# A nanobody against a maleate isomerase family protein

The surface our nanobody covers is made of a helix near the target's C-terminus, the helices beside it and a short loop from early in the chain. The target is a maleate cis-trans isomerase family protein from Burkholderiaceae.

Here is the target: MEYSYIEGFPEMRYQAYKRLGVLVPATNTTVEADFQRNLVPGVSIHSARLTIADGELSSATLDGMNSVLTNAVRDLAAAHVDAIAYGCTSGSFYKGPGWDEAVMKLIREIAGVPAVATSPSVVSALRASGAKRLCVVTPYPTDLNARLRMYLENAGFEVAVILGDQRSAARGHRAVNDQDPAEIAAFAIRNWTGDADALFCSCTAWRAMDAIPEIRAATGKPVITSNQATIWASMRLLAPSAAA

And here is the starting nanobody: QVQLQESGGGTVQPGGSLKLSCSAAPEKFIRLLGAGWFRQAPGQEREFVAGIELSGGSTYYADSVKGRFTISRDNAMNAVYLQMNSVKAEDTAVYYCAAIALLPFSKSQEAYAYWGQGTQVTVSS

This is the structural model for those sequences.
Amino acid sequence: MEYSYIEGFPEMRYQAYKRLGVLVPATNTTVEADFQRNLVPGVSIHSARLTIADGELSSATLDGMNSVLTNAVRDLAAAHVDAIAYGCTSGSFYKGPGWDEAVMKLIREIAGVPAVATSPSVVSALRASGAKRLCVVTPYPTDLNARLRMYLENAGFEVAVILGDQRSAARGHRAVNDQDPAEIAAFAIRNWTGDADALFCSCTAWRAMDAIPEIRAATGKPVITSNQATIWASMRLLAPSAAA
Amino acid sequence: QVQLQESGGGTVQPGGSLKLSCSAAPEKFIRLLGAGWFRQAPGQEREFVAGIELSGGSTYYADSVKGRFTISRDNAMNAVYLQMNSVKAEDTAVYYCAAIALLPFSKSQEAYAYWGQGTQVTVSS
Repeated sequence: MEYSYIEGFPEMRYQAYKRLGVLVPATNTTVEADFQRNLVPGVSIHSARLTIADGELSSATLDGMNSVLTNAVRDLAAAHVDAIAYGCTSGSFYKGPGWDEAVMKLIREIAGVPAVATSPSVVSALRASGAKRLCVVTPYPTDLNARLRMYLENAGFEVAVILGDQRSAARGHRAVNDQDPAEIAAFAIRNWTGDADALFCSCTAWRAMDAIPEIRAATGKPVITSNQATIWASMRLLAPSAAA
Repeated sequence: QVQLQESGGGTVQPGGSLKLSCSAAPEKFIRLLGAGWFRQAPGQEREFVAGIELSGGSTYYADSVKGRFTISRDNAMNAVYLQMNSVKAEDTAVYYCAAIALLPFSKSQEAYAYWGQGTQVTVSS
């Protein structure tokens, strides 16, 4: 009988189980699915949902969502998660510089564990890919796209193009969650500018991770999505490297 | 969680050869997007040595090792290798295996989510 559950590495006697807490907008059905499919064995997710009004995203709806943040973080802390990810792009950028850190600080103070949030995870992933000049596609209304542009420019990126897909931008959260990845890819490719060095698909509710292969094949450039970046930052947080 | 394990380090004479190996668990390299080797000499910053895109097989090298080192992979053995030929004293360092799980391939160490503990390579007479 083996001491290890990991096929192909019999000398490993035990692999520690890690729990990732994920704060998810209540209407979002994409974050949990993307995390589940992209987590390595030995990590589980445990979500707490942030109540949010359905309809067009705005500062007011995001304020409402963030008003329940403390209780959701306490629920995750009760599960003794090893780290927490805040799984909403707009919820972490919409108030401008410093808000993203304030969210992560609150999570760390309440739960006593490391935390990441989507918007700063996106910035880090874009930097890691060497991106400087971005093409950005979103399902957001114009006001949120303007805030996202300012957030990315403040982080040092040039935003060549930012466009919201109108088929989902005004139709509510279910339309965003249900949008076919092929439609997301087509929108991104149609609006790609050849002088950008990366494409960013914003929104954790958008099924953009499934669109990455098609977009990469068409553009030949790095593609970063909100969920991809958040998962990557979370895994780094759970798996300290020898470099630390 | 992915654990990387290096092997094959040791002492080698100048001009000699050494082969480093890296294994991964529980994830297999075929499911990862990239792998690389970094090195760090005492008092120096960690530097990129060699990398491979695991989906397409493209390889990349630091200028200081081009023509002397070769990165390769073996999906059947679930391993990534660094063949070090014509080694020089300046190749003395701790060598780290690292992997990219979700981001596009990059030489930047920030893109690498998983790291091994390192294996010492010493080039001496």

Every structure is computed, and every verdict on binding comes from a prediction about the interface, not a measurement. Numbering runs sequentially along each chain, without an antibody scheme. Each round alters the nanobody and compares it with the reference, our best design so far.

## Round 1: Leu102→Ala

We begin in CDR3, where Leu102 rests against the target's Asn38, Ile231 and Trp232 and hydrogen-bonds through its backbone to Gln228. Applied to this binder, Leu102→Ala is predicted to be highly beneficial for binding, and it gives us a new reference.

Alanine gives up Asn38 but keeps the rest. Elsewhere, the nanobody's Pro104 leaves the target's Pro222, while its Arg31, Ser108 and Ala113 gain contacts with Leu39, Ala128 and Arg236, respectively. A smaller side chain probably lets the loops settle more closely.

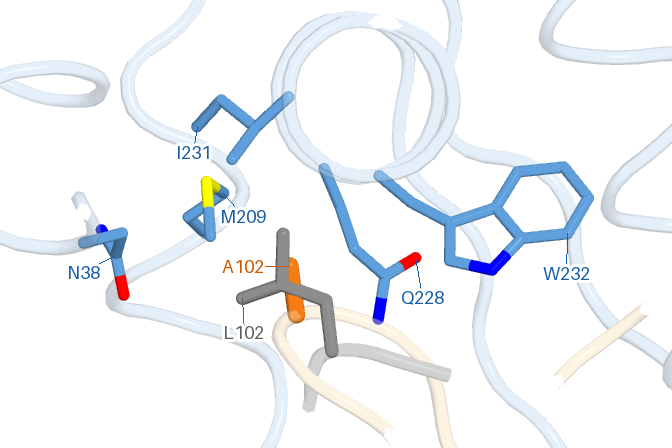
Leu102→Ala near the target's Asn38, Gln228, Ile231 and Trp232, with the old side chain gray, the new one orange and target residues blue. In every panel, a dashed line is a polar contact in that particular model; the text follows the consensus of the predictions, so the two can differ.

## Round 2: Ala111→Pro

Further along CDR3, Ala111 makes a backbone hydrogen bond to the target's Trp232. The short version for Ala111→Pro: likely much worse binding, so the reference stands.

The variant has no reliable pose. Proline restricts the backbone and lacks an amide hydrogen, which may disturb the loop shape behind that bond.

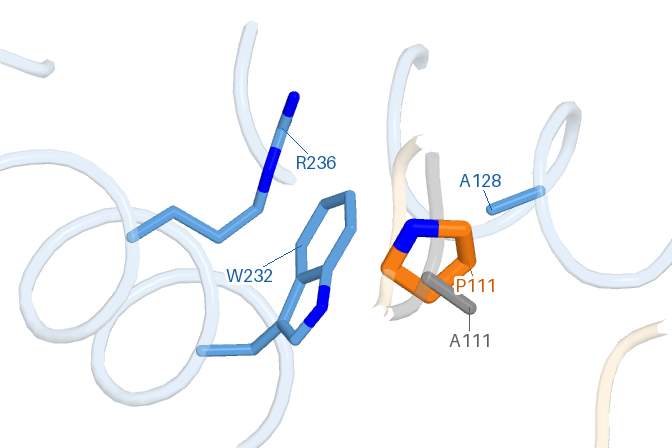
Ala111→Pro, overlaid on the reference pose, near the target's Ala128, Trp232 and Arg236.

## Round 3: Arg31→Val

In CDR1, Arg31 hydrogen-bonds to the backbone of the target's Leu39 and leans on Pro41. If we introduce Arg31→Val, we expect far looser binding. We keep arginine.

The model cannot place this variant with confidence. Valine is short and has no side-chain donor, so it presumably cannot hold that target loop.

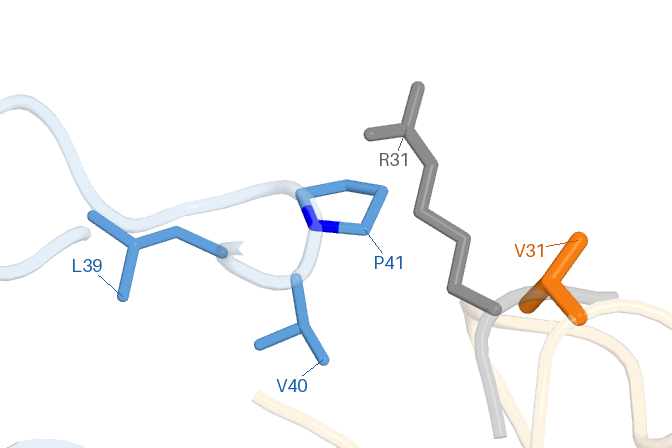
Arg31→Val beside the target's Leu39, Val40 and Pro41.

## Round 4: Ser108→Asn

Ser108, in CDR3, lies against the target's Ala128. What is modeled here is Ser108→Asn, and it appears to enhance binding. This becomes the reference.

Asparagine touches the same alanine, so the contacts leave the gain unexplained.

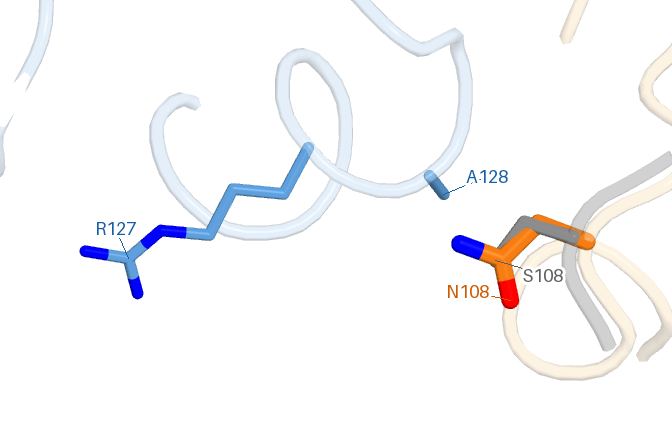
Ser108→Asn beside the target's Arg127 and Ala128.

## Round 5: Tyr114→His

At the end of CDR3, Tyr114 sits on the target's Val40 and Ala239. Tyr114→His is predicted to be severely detrimental to binding, and tyrosine stays.

No trustworthy pose emerges. A smaller, more polar ring is plausibly a poor cover for these nonpolar residues.

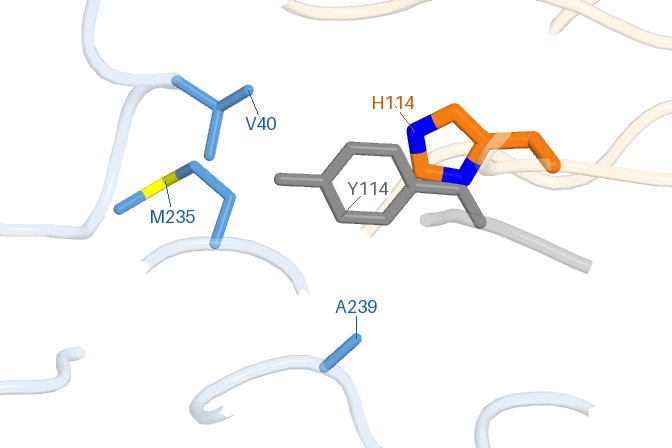
Tyr114→His near the target's Val40, Met235 and Ala239.

## Round 6: Lys28→Asp and Ala102→Leu

Lys28, in CDR1, has no lasting target contact, while Ala102 touches the target's Trp232 and bonds to Gln228. The short version for this pair: likely much worse binding. We keep neither replacement.

Asp28 also stays clear of the target. Leucine regains Asn38 and Ile231, and the nanobody's Pro104 returns to Pro222, but its Gln1 loses the target's Lys18 and Leu238. Round 1 makes leucine the natural suspect, though aspartate may contribute.

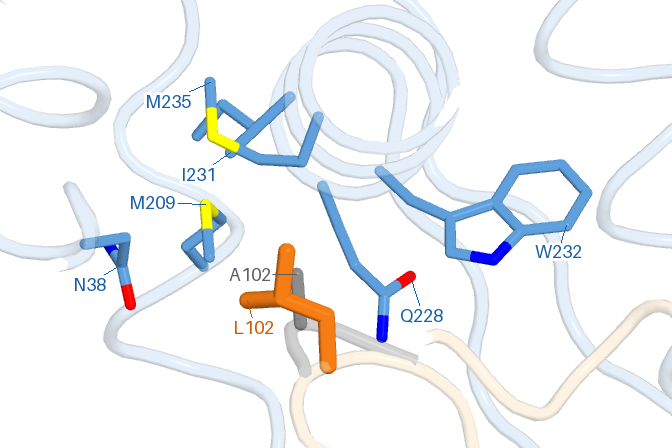
Ala102→Leu near the target's Asn38, Gln228, Ile231 and Trp232.

## Round 7: Leu103→Ile and Ala113→Val

Both positions are in CDR3: Leu103 contacts the target's Ala125, Gln228 and Trp232, and Ala113 contacts Arg236. With both replacements, the model predicts tighter binding, and the pair enters the reference.

Ile103 trades Ala125 for Ile224, and Val113 adds Met235. These branched, nonpolar side chains may fit the hydrophobic surface better, but we cannot divide the credit.

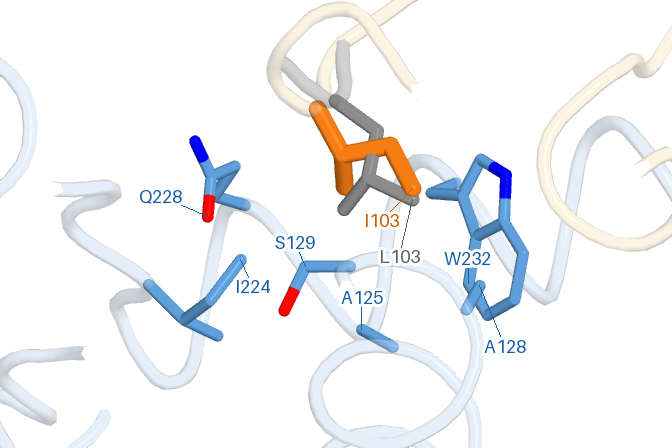
Leu103→Ile among the target's Ala125, Ile224, Gln228 and Trp232.

## Round 8: Tyr114→Thr

We return to Tyr114, on the target's Val40 and Ala239. Modeled here, Tyr114→Thr appears to impair binding, so the reference holds.

Threonine only grazes the target's Pro240, and seems too short to stand in for the ring. The nanobody's Gln1 and Val113 pick up Ala239 and Trp232, respectively, but Gln1 loses Val43 and its bond to Leu238, and Pro104 leaves Ile224.

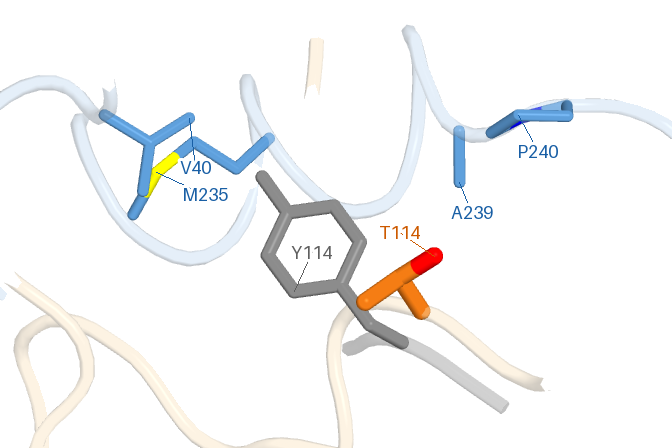
Tyr114→Thr near the target's Val40, Ala239 and Pro240.

## Round 9: Ala102→Ser and Val113→Phe

Ala102 meets the target's Gln228 and Trp232, and Val113 lies on Met235 and Arg236. Applied together, these replacements are predicted to be very harmful to binding, and we drop both.

We get no dependable pose. Serine puts a hydroxyl in nonpolar surroundings, and phenylalanine may crowd the helix. Either could be responsible.

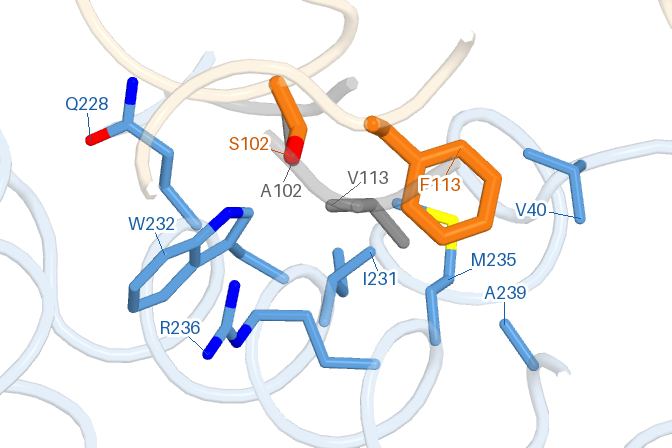
Ala102→Ser and Val113→Phe along the target's Gln228, Trp232, Met235 and Arg236.

## Round 10: Ser55→Lys

Over in CDR2, Ser55 has no persistent contact with the target. The short version for Ser55→Lys: likely no change, and the reference remains.

Lysine finds no partner either, so its charge probably sits in solvent.

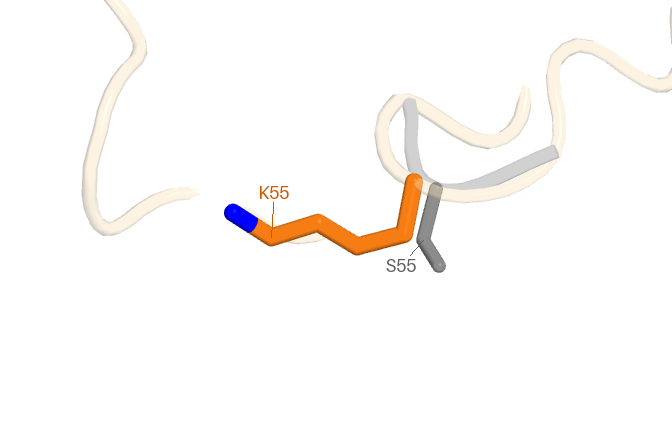
Ser55→Lys, with no target residue near enough to draw.

## Round 11: Tyr114→Phe

Once more we take Tyr114, with its contacts to the target's Val40 and Ala239. If we introduce Tyr114→Phe, we expect steady binding. The reference keeps tyrosine.

Phenylalanine preserves both contacts, suggesting that the ring does the work and the hydroxyl is dispensable.

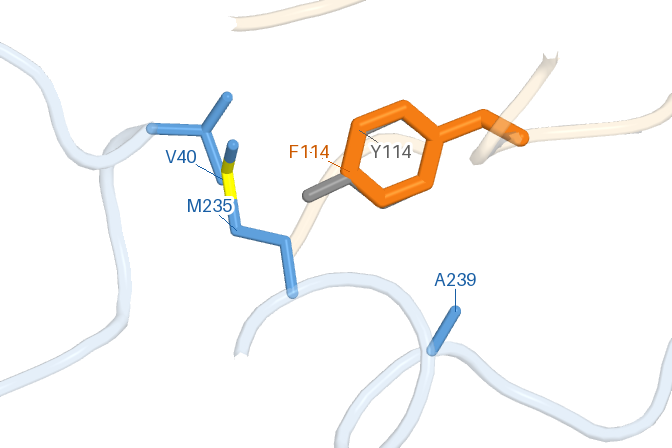
Tyr114→Phe near the target's Val40, Met235 and Ala239.

## Round 12: Val113→Ile

Next door, Val113 rests on the target's Met235 and Arg236. In the model, Val113→Ile appears to leave binding essentially unaffected, so valine stays.

Isoleucine keeps both partners and reaches Trp232. Apparently there is room for an extra carbon, but little reward.

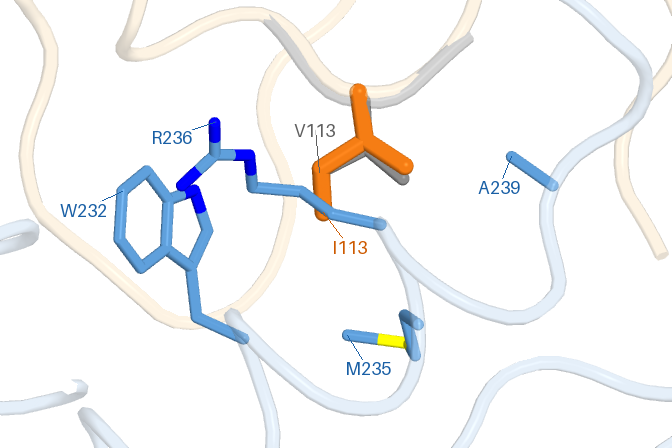
Val113→Ile against the target's Trp232, Met235 and Arg236.

## Round 13: Ala101→Ile and Val113→Ala

Ala101, in CDR3, touches the target's Met235, as does Val113, which also meets Arg236. This combination is predicted to be neutral for binding, and we do not carry it forward.

Ile101 stays on Met235, while Ala113 retains only Arg236. Added bulk on one side may offset its loss on the other, or both changes may matter little.

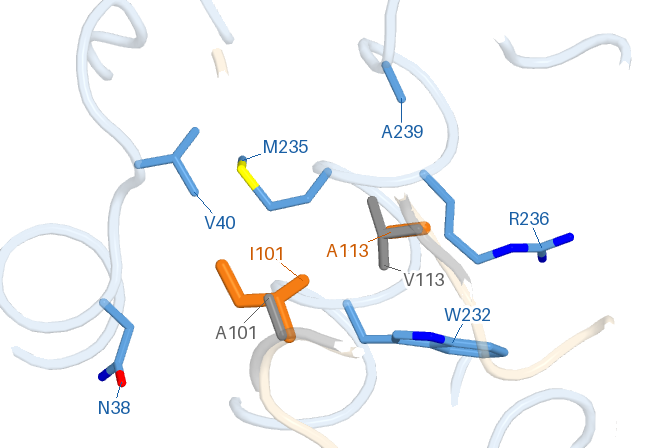
Ala101→Ile and Val113→Ala around the target's Met235 and Arg236.

## Round 14: Lys28→Ser and Ala101→Val

Lys28 still has no stable partner, and Ala101 touches the target's Met235. The short version for these two: likely better binding. Both join the reference.

Ser28 brushes the target's Pro41, Val101 remains on Met235, and the nanobody's Arg31 gains Val40. Valine may fill the space better, or serine may help CDR1 settle; this round cannot separate them.

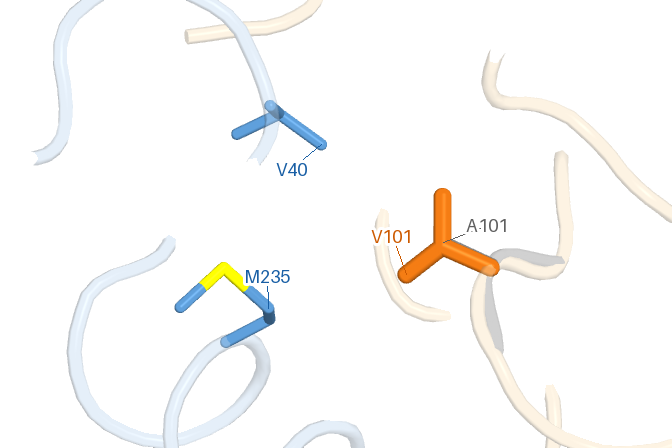
Ala101→Val beside the target's Val40 and Met235.

## Round 15: Tyr114→Gln

Tyr114 continues to cover the target's Val40 and Ala239. If we introduce Tyr114→Gln, the prediction is much looser binding, and the reference is unchanged.

Glutamine only skims Ala239 and Pro240, and the nanobody's Gln1 loses its bond to the target's Leu238. Taken together, the replacements here suggest a need for a broad, hydrophobic ring.

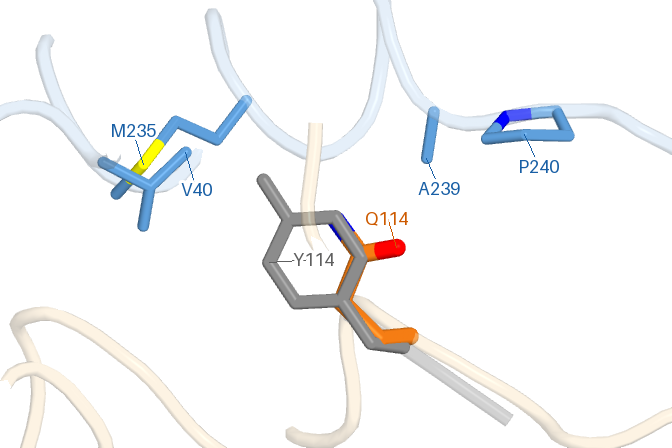
Tyr114→Gln near the target's Val40, Ala239 and Pro240.

## Round 16: Pro104→Arg

Pro104, in CDR3, nestles against the target's Ile224. What we model is Pro104→Arg, and it appears to weaken binding. We keep proline.

Arginine lands against the target's Arg216 instead, bringing positive charges together. Repulsion and the lost nonpolar contact are likely causes.

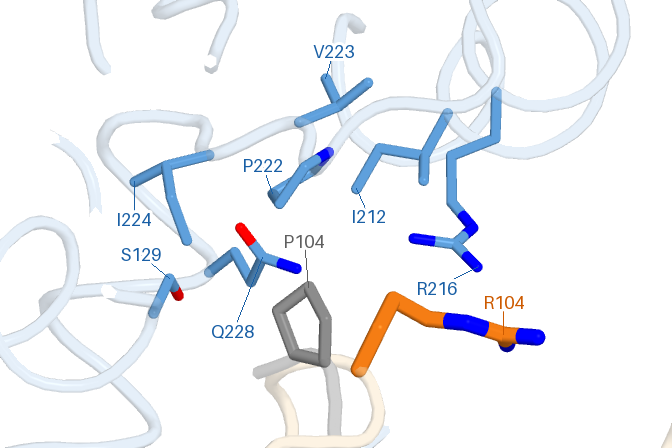
Pro104→Arg near the target's Arg216, Pro222 and Ile224.

## What this target wants

Our best design comes from round 14 and carries Lys28→Ser, Ala101→Val, Leu102→Ala, Leu103→Ile, Ser108→Asn and Ala113→Val. It has a confidently modeled interface and is predicted to bind far better than the start.

Its sequence is: QVQLQESGGGTVQPGGSLKLSCSAAPESFIRLLGAGWFRQAPGQEREFVAGIELSGGSTYYADSVKGRFTISRDNAMNAVYLQMNSVKAEDTAVYYCAAIVAIPFSKNQEAYVYWGQGTQVTVSS

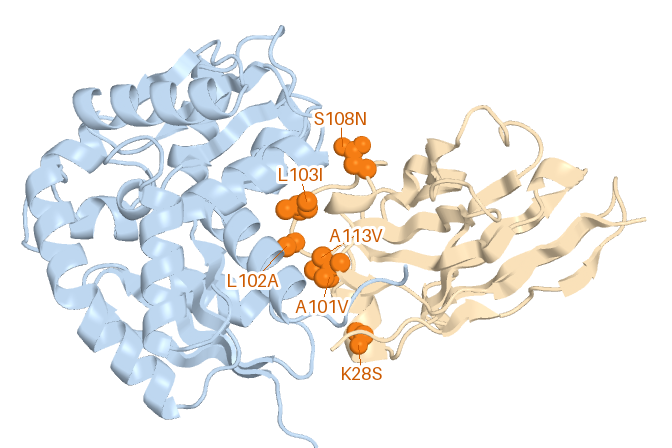
The whole final complex, with the target pale blue, the nanobody pale orange and the changed side chains as orange spheres.

The predictions favor a CDR3 that lays compact, nonpolar side chains on and beside the target's Gln228–Arg236 stretch of helix. That means alanine at nanobody position 102, and modest aliphatic residues at 101 and 113 around the target's Met235. Ile103 and Pro104 cover the target's Ile224, and Asn108 is preferred to serine beside Ala128. The backbones of nanobody residues 102 and 111 bond to Gln228 and Trp232.

At the target's Leu39–Pro41 loop, the predictions favor Arg31 for backbone hydrogen bonding, and tyrosine or phenylalanine at 114 to span Val40 and Ala239. They argue against leucine at 102, proline at 111, valine at 31, small or polar substitutes for the ring at 114, and a positive charge at 104 facing the target's Arg216.